# Fitting a nanobody to a DUF736 protein

How do you grip a surface where greasy side chains, acidic groups and exposed backbone lie side by side? This site on a DUF736 domain-containing protein mixes all three across its strands and loops. A binder must cover the nonpolar parts without stranding polar groups away from water.

Target sequence: MATIGTFTQTDTGFSGDITTLTINAEKVSIVMVDDGTHENAPTHRVYLGKAEIGAGWAKVSTEKREYLSVKIDDPSLPAPLYARLFADEGGRTHSLIWSRTEDRSSNRSAGARPGRRRQG

Starting nanobody: QVQLVESGGGMVQPGGSLRLSCAASGFPFHLMSYSWVRRAPGKGPEWVSTISFVHPSTNYADSVKGRFTISRDNAKNTLYLQMNSLKPEDTALYYCAASLLGSPPAHWGQGTQVTVSS

Folding the sequences together gives this model.
């Protein structure tokens, strides 16, 4: 489990940075969207500058904490990056938390179907 | 532009009822959590109730539990507070506020006055 980013609230979402051993992305934006009515539609899009690099789904944990389930998927990545965005104590910043095994279990129902990713 | 506009306040006798509304515009209403906060004369802000974006997660201050009901209508972009069995102690300026994912409220209305007196 690792904190890979720190975000602050904007009018329409969040802005911050993502830092790992191989990723150093600044001015990442997470923007609320209103483009779906089904239960699995993303609630947010993730951008680096003008490039869409991912999506997010607003959820509530079993401990009743609100969070954003974030998927970052970009041609430069060997695999999608899954993380959760949680409010820090006091709510003034949010931490993007990565976990190696937990993301696979949460992805099972969404990723089990053939042909889920469309070819471009 | 983000806007929150409260309405439905007024004068009511003890034991009476009022329904406050908060109309929202300028953001995806259904993705936000909303709170009612009140400020009585000479006092600081007091949290009243919160409704999350995940239905039916609601929470209430002990002083209003059982008497007040928070609800939302995502189709009308409107937040409600149904206030029953009103007491003089409920007299306050009532604000709606919007927050995202556990943040402090980023957007506030101007408030609507509720006065409970004989």
């Amino acid at each position: 489990m690792a904190t890979i980013g720190t975000f602050t609230q904007t009018d329409t979402g969040f802005s911050g940075d993502i830092t790992t051993l191989t990723i150093n992305a600044e001015k990442v934006s997470i923007v609320m969207v209103d483009d779906g009515t089904h239960e699995n539609a993303p609630t947010h899009r993730v951008y680096l500058g003008k490039a869409e690099i991912g999506a997010g789904w607003a959820k509530v944990s079993t401990e009743k904490r609100e969070y954003l389930s974030v998927k970052i998927d970009d041609p430069s990545l060997p695999a999608p990056l899954y993380a959760r965005l949680f409010a820090d104590e006091g709510g003034r910043t949010h931490s993007l938390i990565w976990s190696r095994t937990e993301d696979r279990s949460s992805n099972r129902s969404a990723g089990a179907r053939p042909g889920r990713r469309r070819q471009g | 532009q983000v806007q929150l506009v409260e309405s439905g306040g007024g004068m009511v006798q003890p034991g009476g009822s009022l329904r406050l509304s908060c109309a929202a515009s300028g953001f995806p209403f259904h993705l936000m959590s909303y709170s009612w906060v009140r400020r009585a004369p000479g006092k600081g802000p007091e949290w009243v109730s919160t409704i999350s974006f995940v239905h039916p997660s609601t929470n209430y201050a002990d002083s209003v539990k059982g008497r007040f009901t928070i609800s939302r209508d995502n189709a009308k972009n409107t937040l409600y507070l149904q206030m029953n069995s009103l007491k003089p102690e409920d007299t306050a300026l009532y604000y709606c506020a919007a927050s995202l994912l556990g943040s402090p409220p980023a957007h506030w209305g101007q408030g609507t006055q509720v006065t409970v007196s004989s």

All structures and binding effects here are computed estimates, untested by experiment. Numbering runs sequentially along each chain, and each candidate builds on, and is compared with, the best design so far.

## The CDR1 and CDR3 binding loops

Problem: Binder H30 grazes target V33, and binder P104 rests on target G91. Does H30K/P104A improve binding?

Solution: Yes, a predicted improvement, and both edits stay. K30 forms a salt bridge with target D34 and a hydrogen bond to target G36's backbone. A104 bonds backbone to backbone with target G91, which proline, lacking an amide hydrogen, cannot do as a donor. Either gain may outweigh binder S103's lost bond to target H94.

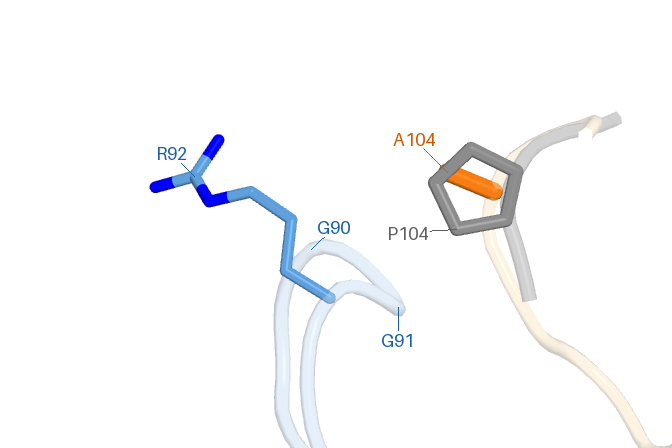
P104A beside target G90, G91 and R92, with the old side chain gray, the new orange and the target blue. Throughout, dashed lines are the polar contacts of just the one model drawn; the discussion ignores those that don't recur across predictions.

Problem: Binder L100 lies against target F14 and M32. Does L100Q help, hurt or make no difference?

Solution: It is predicted to help, and is kept. Glutamine retains contact with target F14 while hydrogen bonding to target Q9, H94 and the backbone of T10 and G13. Its amide probably satisfies polar groups that leucine cannot.

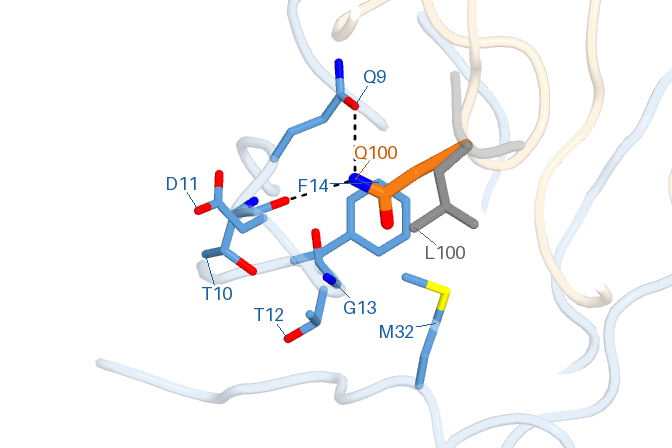
L100Q among target Q9, T10, G13, F14 and M32.

## Around target M32, A58 and Q9

Problem: Binder L31 touches target M32 and T43, while binder F53 covers target A58, K59 and E66. Is L31Y/F53L predicted to improve on the best design so far?

Solution: No, it is roughly equal and is set aside. Y31 adds a hydrogen bond to target V33's backbone, while L53 keeps only target A58. Gain and loss may cancel.

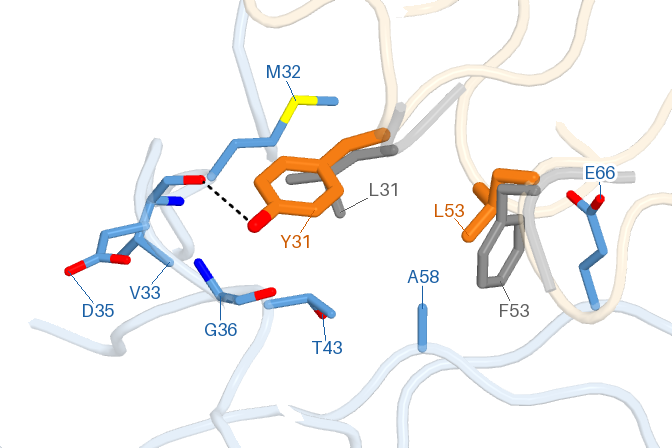
L31Y/F53L with target M32, V33, T43, A58 and E66.

Problem: Binder S57 skims target K64, and binder S103 hydrogen bonds to target Q9. Should S57D/S103T go into affinity maturation?

Solution: Optional; modelled binding seems unaffected, and neither edit stays. T103 preserves the hydroxyl and its bond while adding contact with target H94. D57 forms no salt bridge with the nearby lysine.

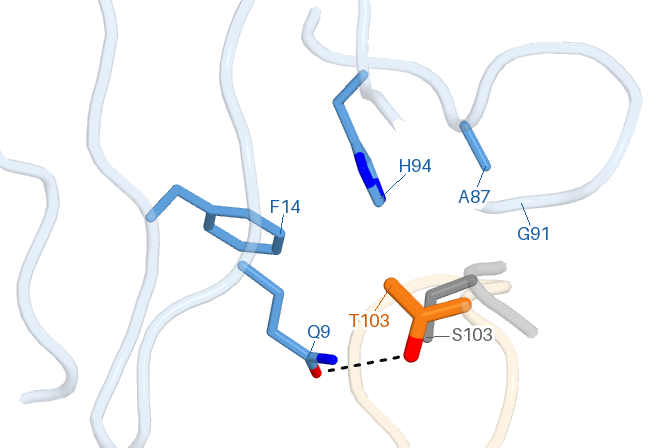
S103T near target Q9, F14 and H94.

Problem: Binder L31 sits against target M32 and T43. Would L31I make a stronger or weaker binder?

Solution: Neither; predicted binding is comparable, so leucine stays. Isoleucine reaches the same residues, suggesting that either shape fits here.

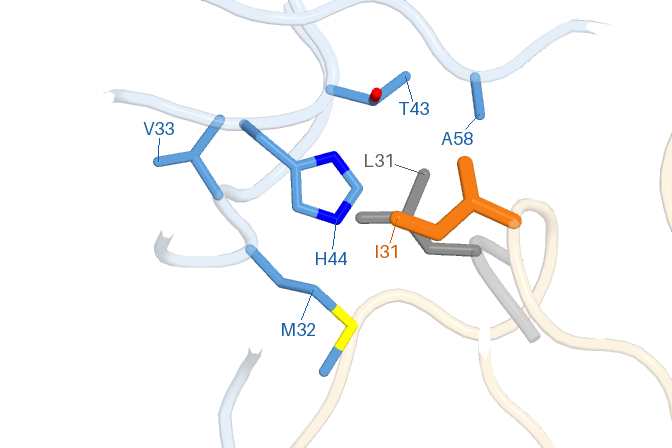
L31I beside target M32, V33 and T43.

Problem: Does L31K, putting a charge by the same target M32 and T43, improve binding?

Solution: No, computed binding is neither better nor worse, and leucine remains. Lysine bonds to target V33's backbone but leaves target T43, and binder P28 and K30 lose contacts. The trade appears even.

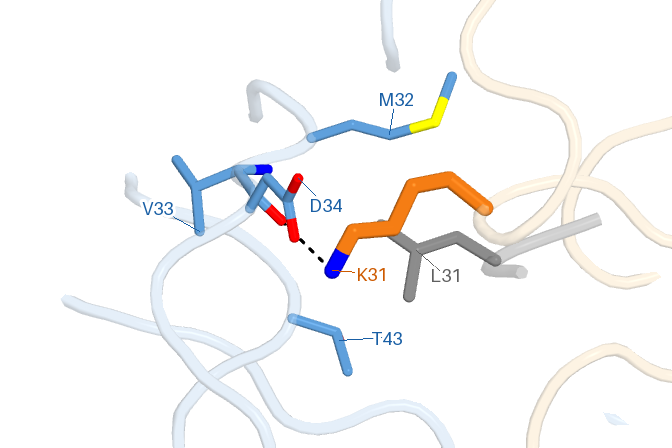
L31K with target M32, V33, D34 and T43.

## Around target E66

Problem: Binder S33 hydrogen bonds to target E66, as does binder G102's backbone. How would you rate S33D/G102N: helps, hurts or neutral?

Solution: It helps in the prediction, and both edits carry forward. That is surprising, because D33 puts like charges together and N102 merely keeps the backbone bond. Binder Q100 gains contacts with target Q9 and M32, but the edited residues' own contacts do not explain the result.

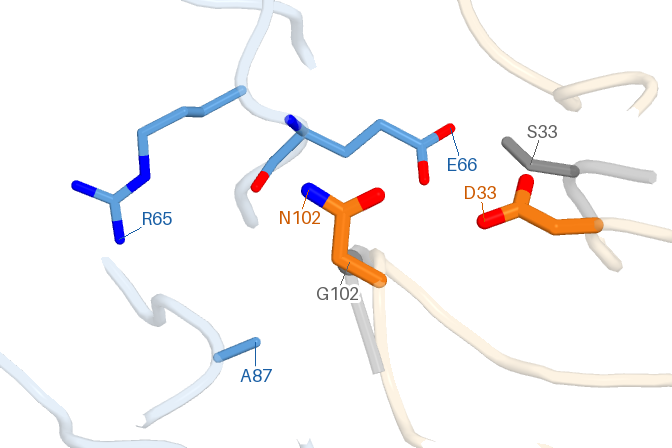
S33D/G102N near target R65, E66 and A87.

Problem: Binder F53 now touches target T43 and A58, while binder A106 hardly reaches target Q9. Would you expect F53L/A106L to beat the best design so far?

Solution: Yes, it is a predicted improvement, and both stay. L53 keeps target A58 and makes a backbone bond to target E66, while L106 settles against target Q9. Either the new bond or the longer side chain's packing could be responsible.

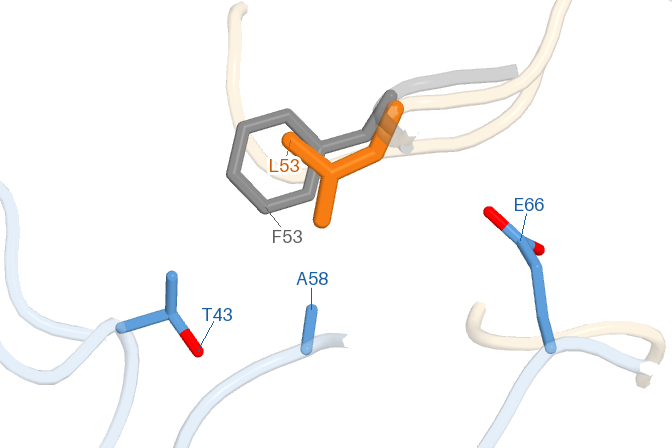
F53L with target T43, A58 and E66.

## CDR3 between target Q9 and G91

Problem: Binder S103 nestles against target Q9 and hydrogen bonds to it. Does S103E belong in affinity maturation?

Solution: No; it seems to undermine predicted binding severely and is dropped. The model cannot place this candidate reliably, so its contacts are unknown. Glutamate may be too long or too charged for this spot.

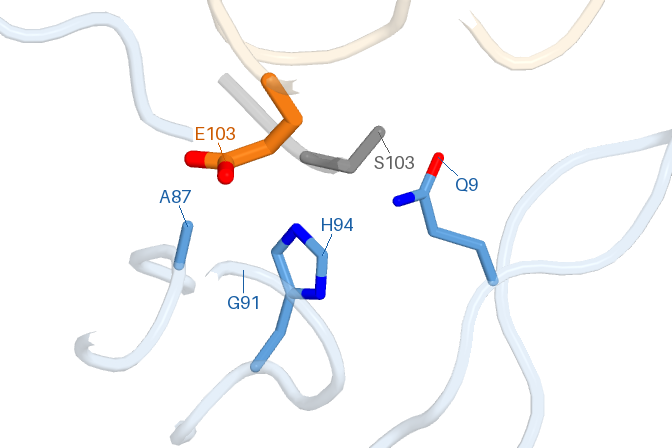
S103E near target Q9, A87, G91 and H94.

Problem: Binder S99 brushes target Q9, and binder L106 leans on it. Would S99R/L106I bind more strongly or more weakly?

Solution: Much more weakly, by prediction, so both are discarded. R99 finds no stable target partner, while I106 touches target Q9 and T10. A bulky, unpaired charge is a plausible cause, but the edits are not tested separately.

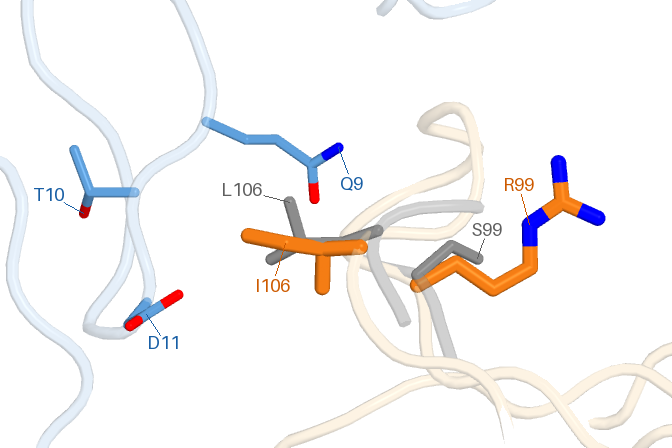
S99R/L106I beside target Q9, T10 and D11.

Problem: Binder L53 contacts target A58 and E66, and binder A104's backbone bonds to target Q9 and G91. Is L53V/A104W an improvement?

Solution: No, a predicted regression, and neither is kept. W104 retains its backbone bonds and adds contact with target G90, but V53 scarcely reaches its partners, and binder Q100 loses its bond to target H94. Valine may be too short.

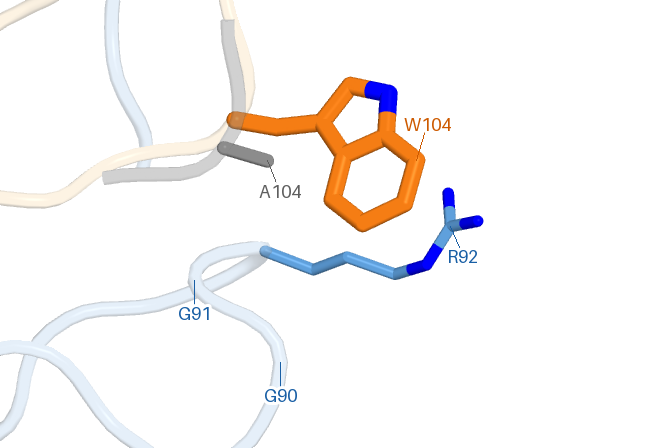
A104W against target G90, G91 and R92.

Problem: Binder V54 lies across target A58, K59 and V60, while binder A104 bonds to target Q9 and G91. Is V54N/A104H helpful, harmful or neutral?

Solution: Neutral in the model, so neither stays. H104 keeps the backbone bonds, which apparently tolerate varied side chains. N54 loosens its contacts and binder K30 loses its salt bridge, perhaps offset by new CDR3 contacts with target E66 and Y67.

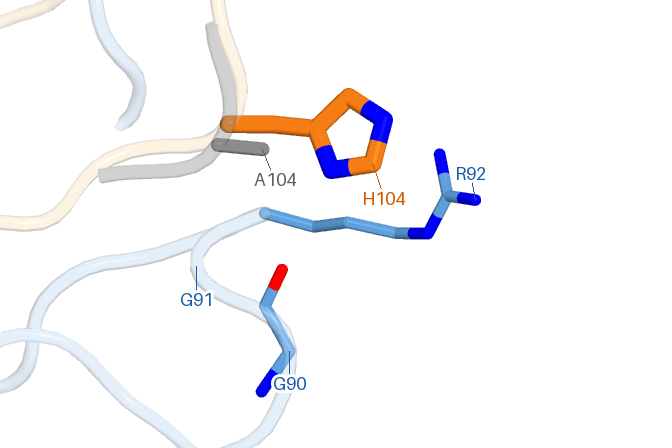
A104H beside target G90, G91 and R92.

## The patch at target F14 and M32

Problem: Binder M32 touches target M32, and binder Q100 hydrogen bonds to target Q9, T10, G13 and H94. Is M32F/Q100S predicted to be an advance?

Solution: No, a large step backward, and the pair is dropped. F32 still meets the target methionine, but S100 makes only glancing contacts. Serine is probably too short to sustain glutamine's network.

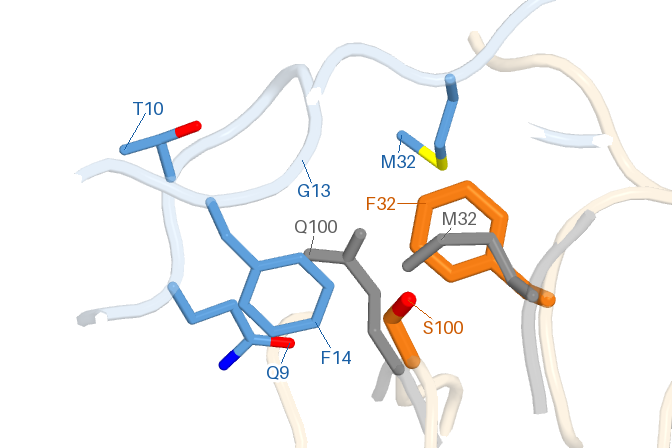
M32F/Q100S with target Q9, T10, G13, F14 and M32.

Problem: Binder M32 rests on target M32, while binder H55 has no lasting target contact. Should M32F/H55E enter affinity maturation?

Solution: Yes; it seems to boost predicted binding, and both stay. F32 keeps the methionine contact and E55 finds no steady partner. Binder S52 and N102 gain bonds to target E66 as other bonds disappear, leaving the cause unclear. The result does point toward Q100S as the previous candidate's problem.

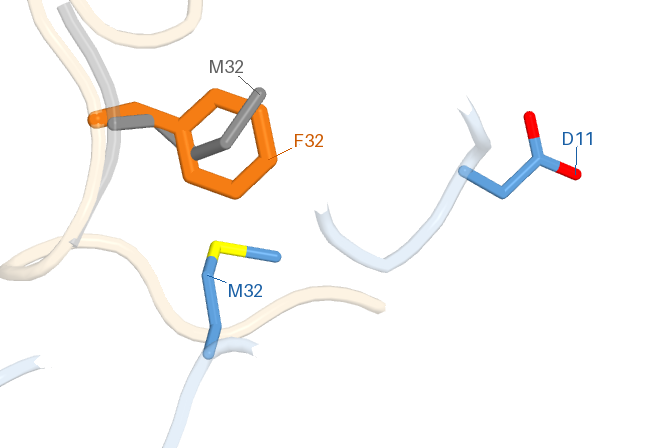
Binder M32F near target D11 and M32.

Problem: Binder L31 now touches target M32, V33, D34 and T43, and binder L106 touches target Q9 and D11. Would you call L31I/L106Y stronger or weaker?

Solution: Far weaker in the prediction, so both leucines remain. I31 loses target V33 and D34, Y106 trades target D11 for T10, and CDR2 loses its packing against target A58. Since L31I alone is neutral in an earlier background, the bulky tyrosine is the likelier cause, though that background has changed.

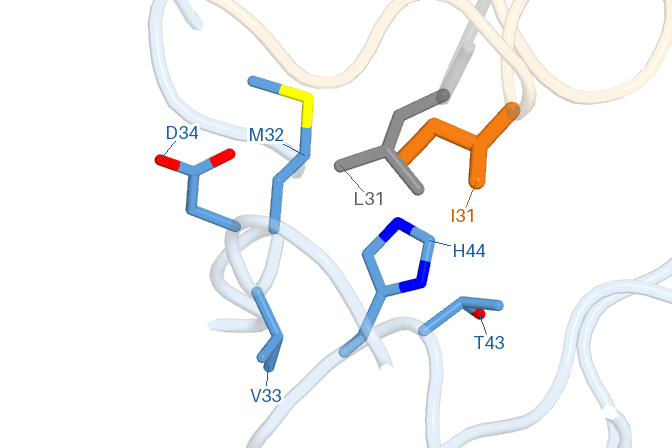
L31I among target M32, V33, D34 and T43.

## CDR2 and the strand bearing target K64

Problem: Binder S57 touches target V60, and binder N102's backbone bonds to target E66. Does S57M/N102W improve binding?

Solution: No, predicted binding is no better or worse, and neither is adopted. M57 adds target K64, while W102 lies against target R65 and E66 without the backbone bond. The extra packing may only repay that loss.

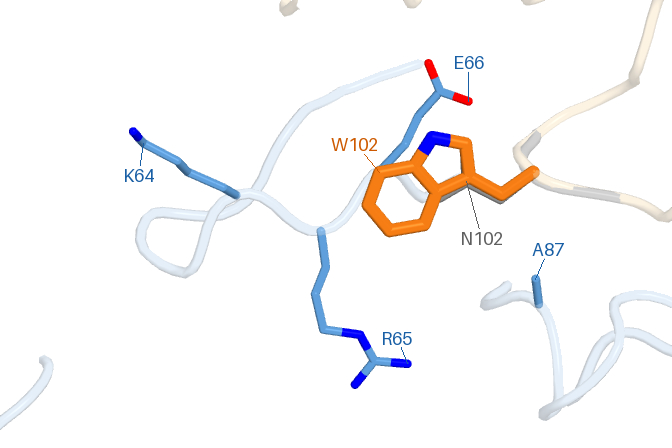
N102W beside target K64, R65 and E66.

Problem: Binder S52 hydrogen bonds to target E66, and binder S103 to target Q9. Does S52R/S103A help, hurt or change nothing?

Solution: It hurts predicted binding badly, and both serines stay. R52 bonds to target K64's backbone and A103 still touches target Q9, but both hydroxyl bonds vanish, as does binder N102's bond to target E66. These losses probably matter, though neither edit can be singled out.

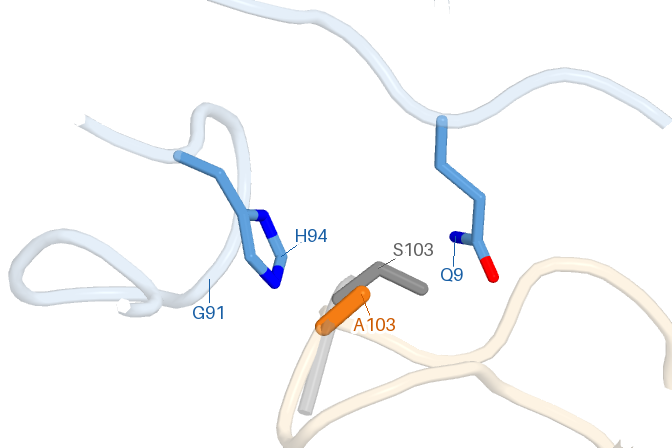
S103A with target Q9, G91 and H94.

## The whole interface

The best design overall carries H30K/M32F/S33D/F53L/H55E/L100Q/G102N/P104A/A106L. It is predicted to bind far better than the start, with a confidently modelled interface.

Final nanobody: QVQLVESGGGMVQPGGSLRLSCAASGFPFKLFDYSWVRRAPGKGPEWVSTISLVEPSTNYADSVKGRFTISRDNAKNTLYLQMNSLKPEDTALYYCAASQLNSAPLHWGQGTQVTVSS

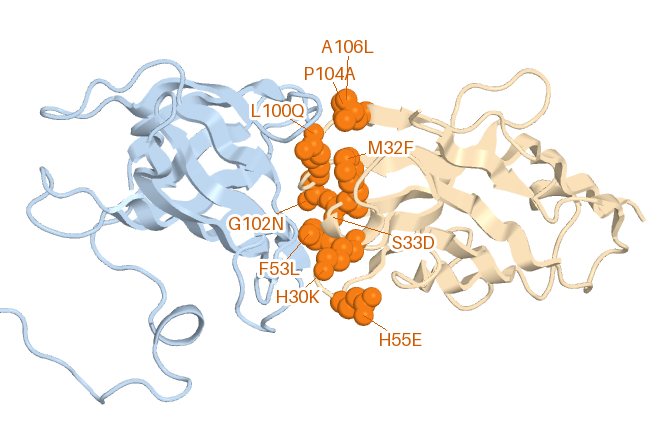
The final complex, with the target pale blue, the binder pale orange and changed side chains as orange spheres.

What does this target want? The predictions favor well-placed hydrogen bonds around nonpolar packing. The clearest case is glutamine at binder 100, long enough to reach target Q9 and the backbone of T10 and G13. Nearby, they favor a small hydroxyl side chain at binder 103, an available backbone amide at 104 and leucine at 106. Binder L101, never edited, covers target F14 and L68.

In the other loops, the favored design sets nonpolar binder L31 and F32 against target M32, and binder L53 and V54 along target A58 to V60. Binder K30 pairs with target D34, and binder S52 with target E66.

The predictions argue against glutamate at binder 103. More tentatively, because these edits come in pairs, they disfavor serine at binder 100, alanine at 103, valine at 53, arginine at 52 or 99, and isoleucine or tyrosine at 106. They give little reason to add bulk at the cost of an existing hydrogen bond.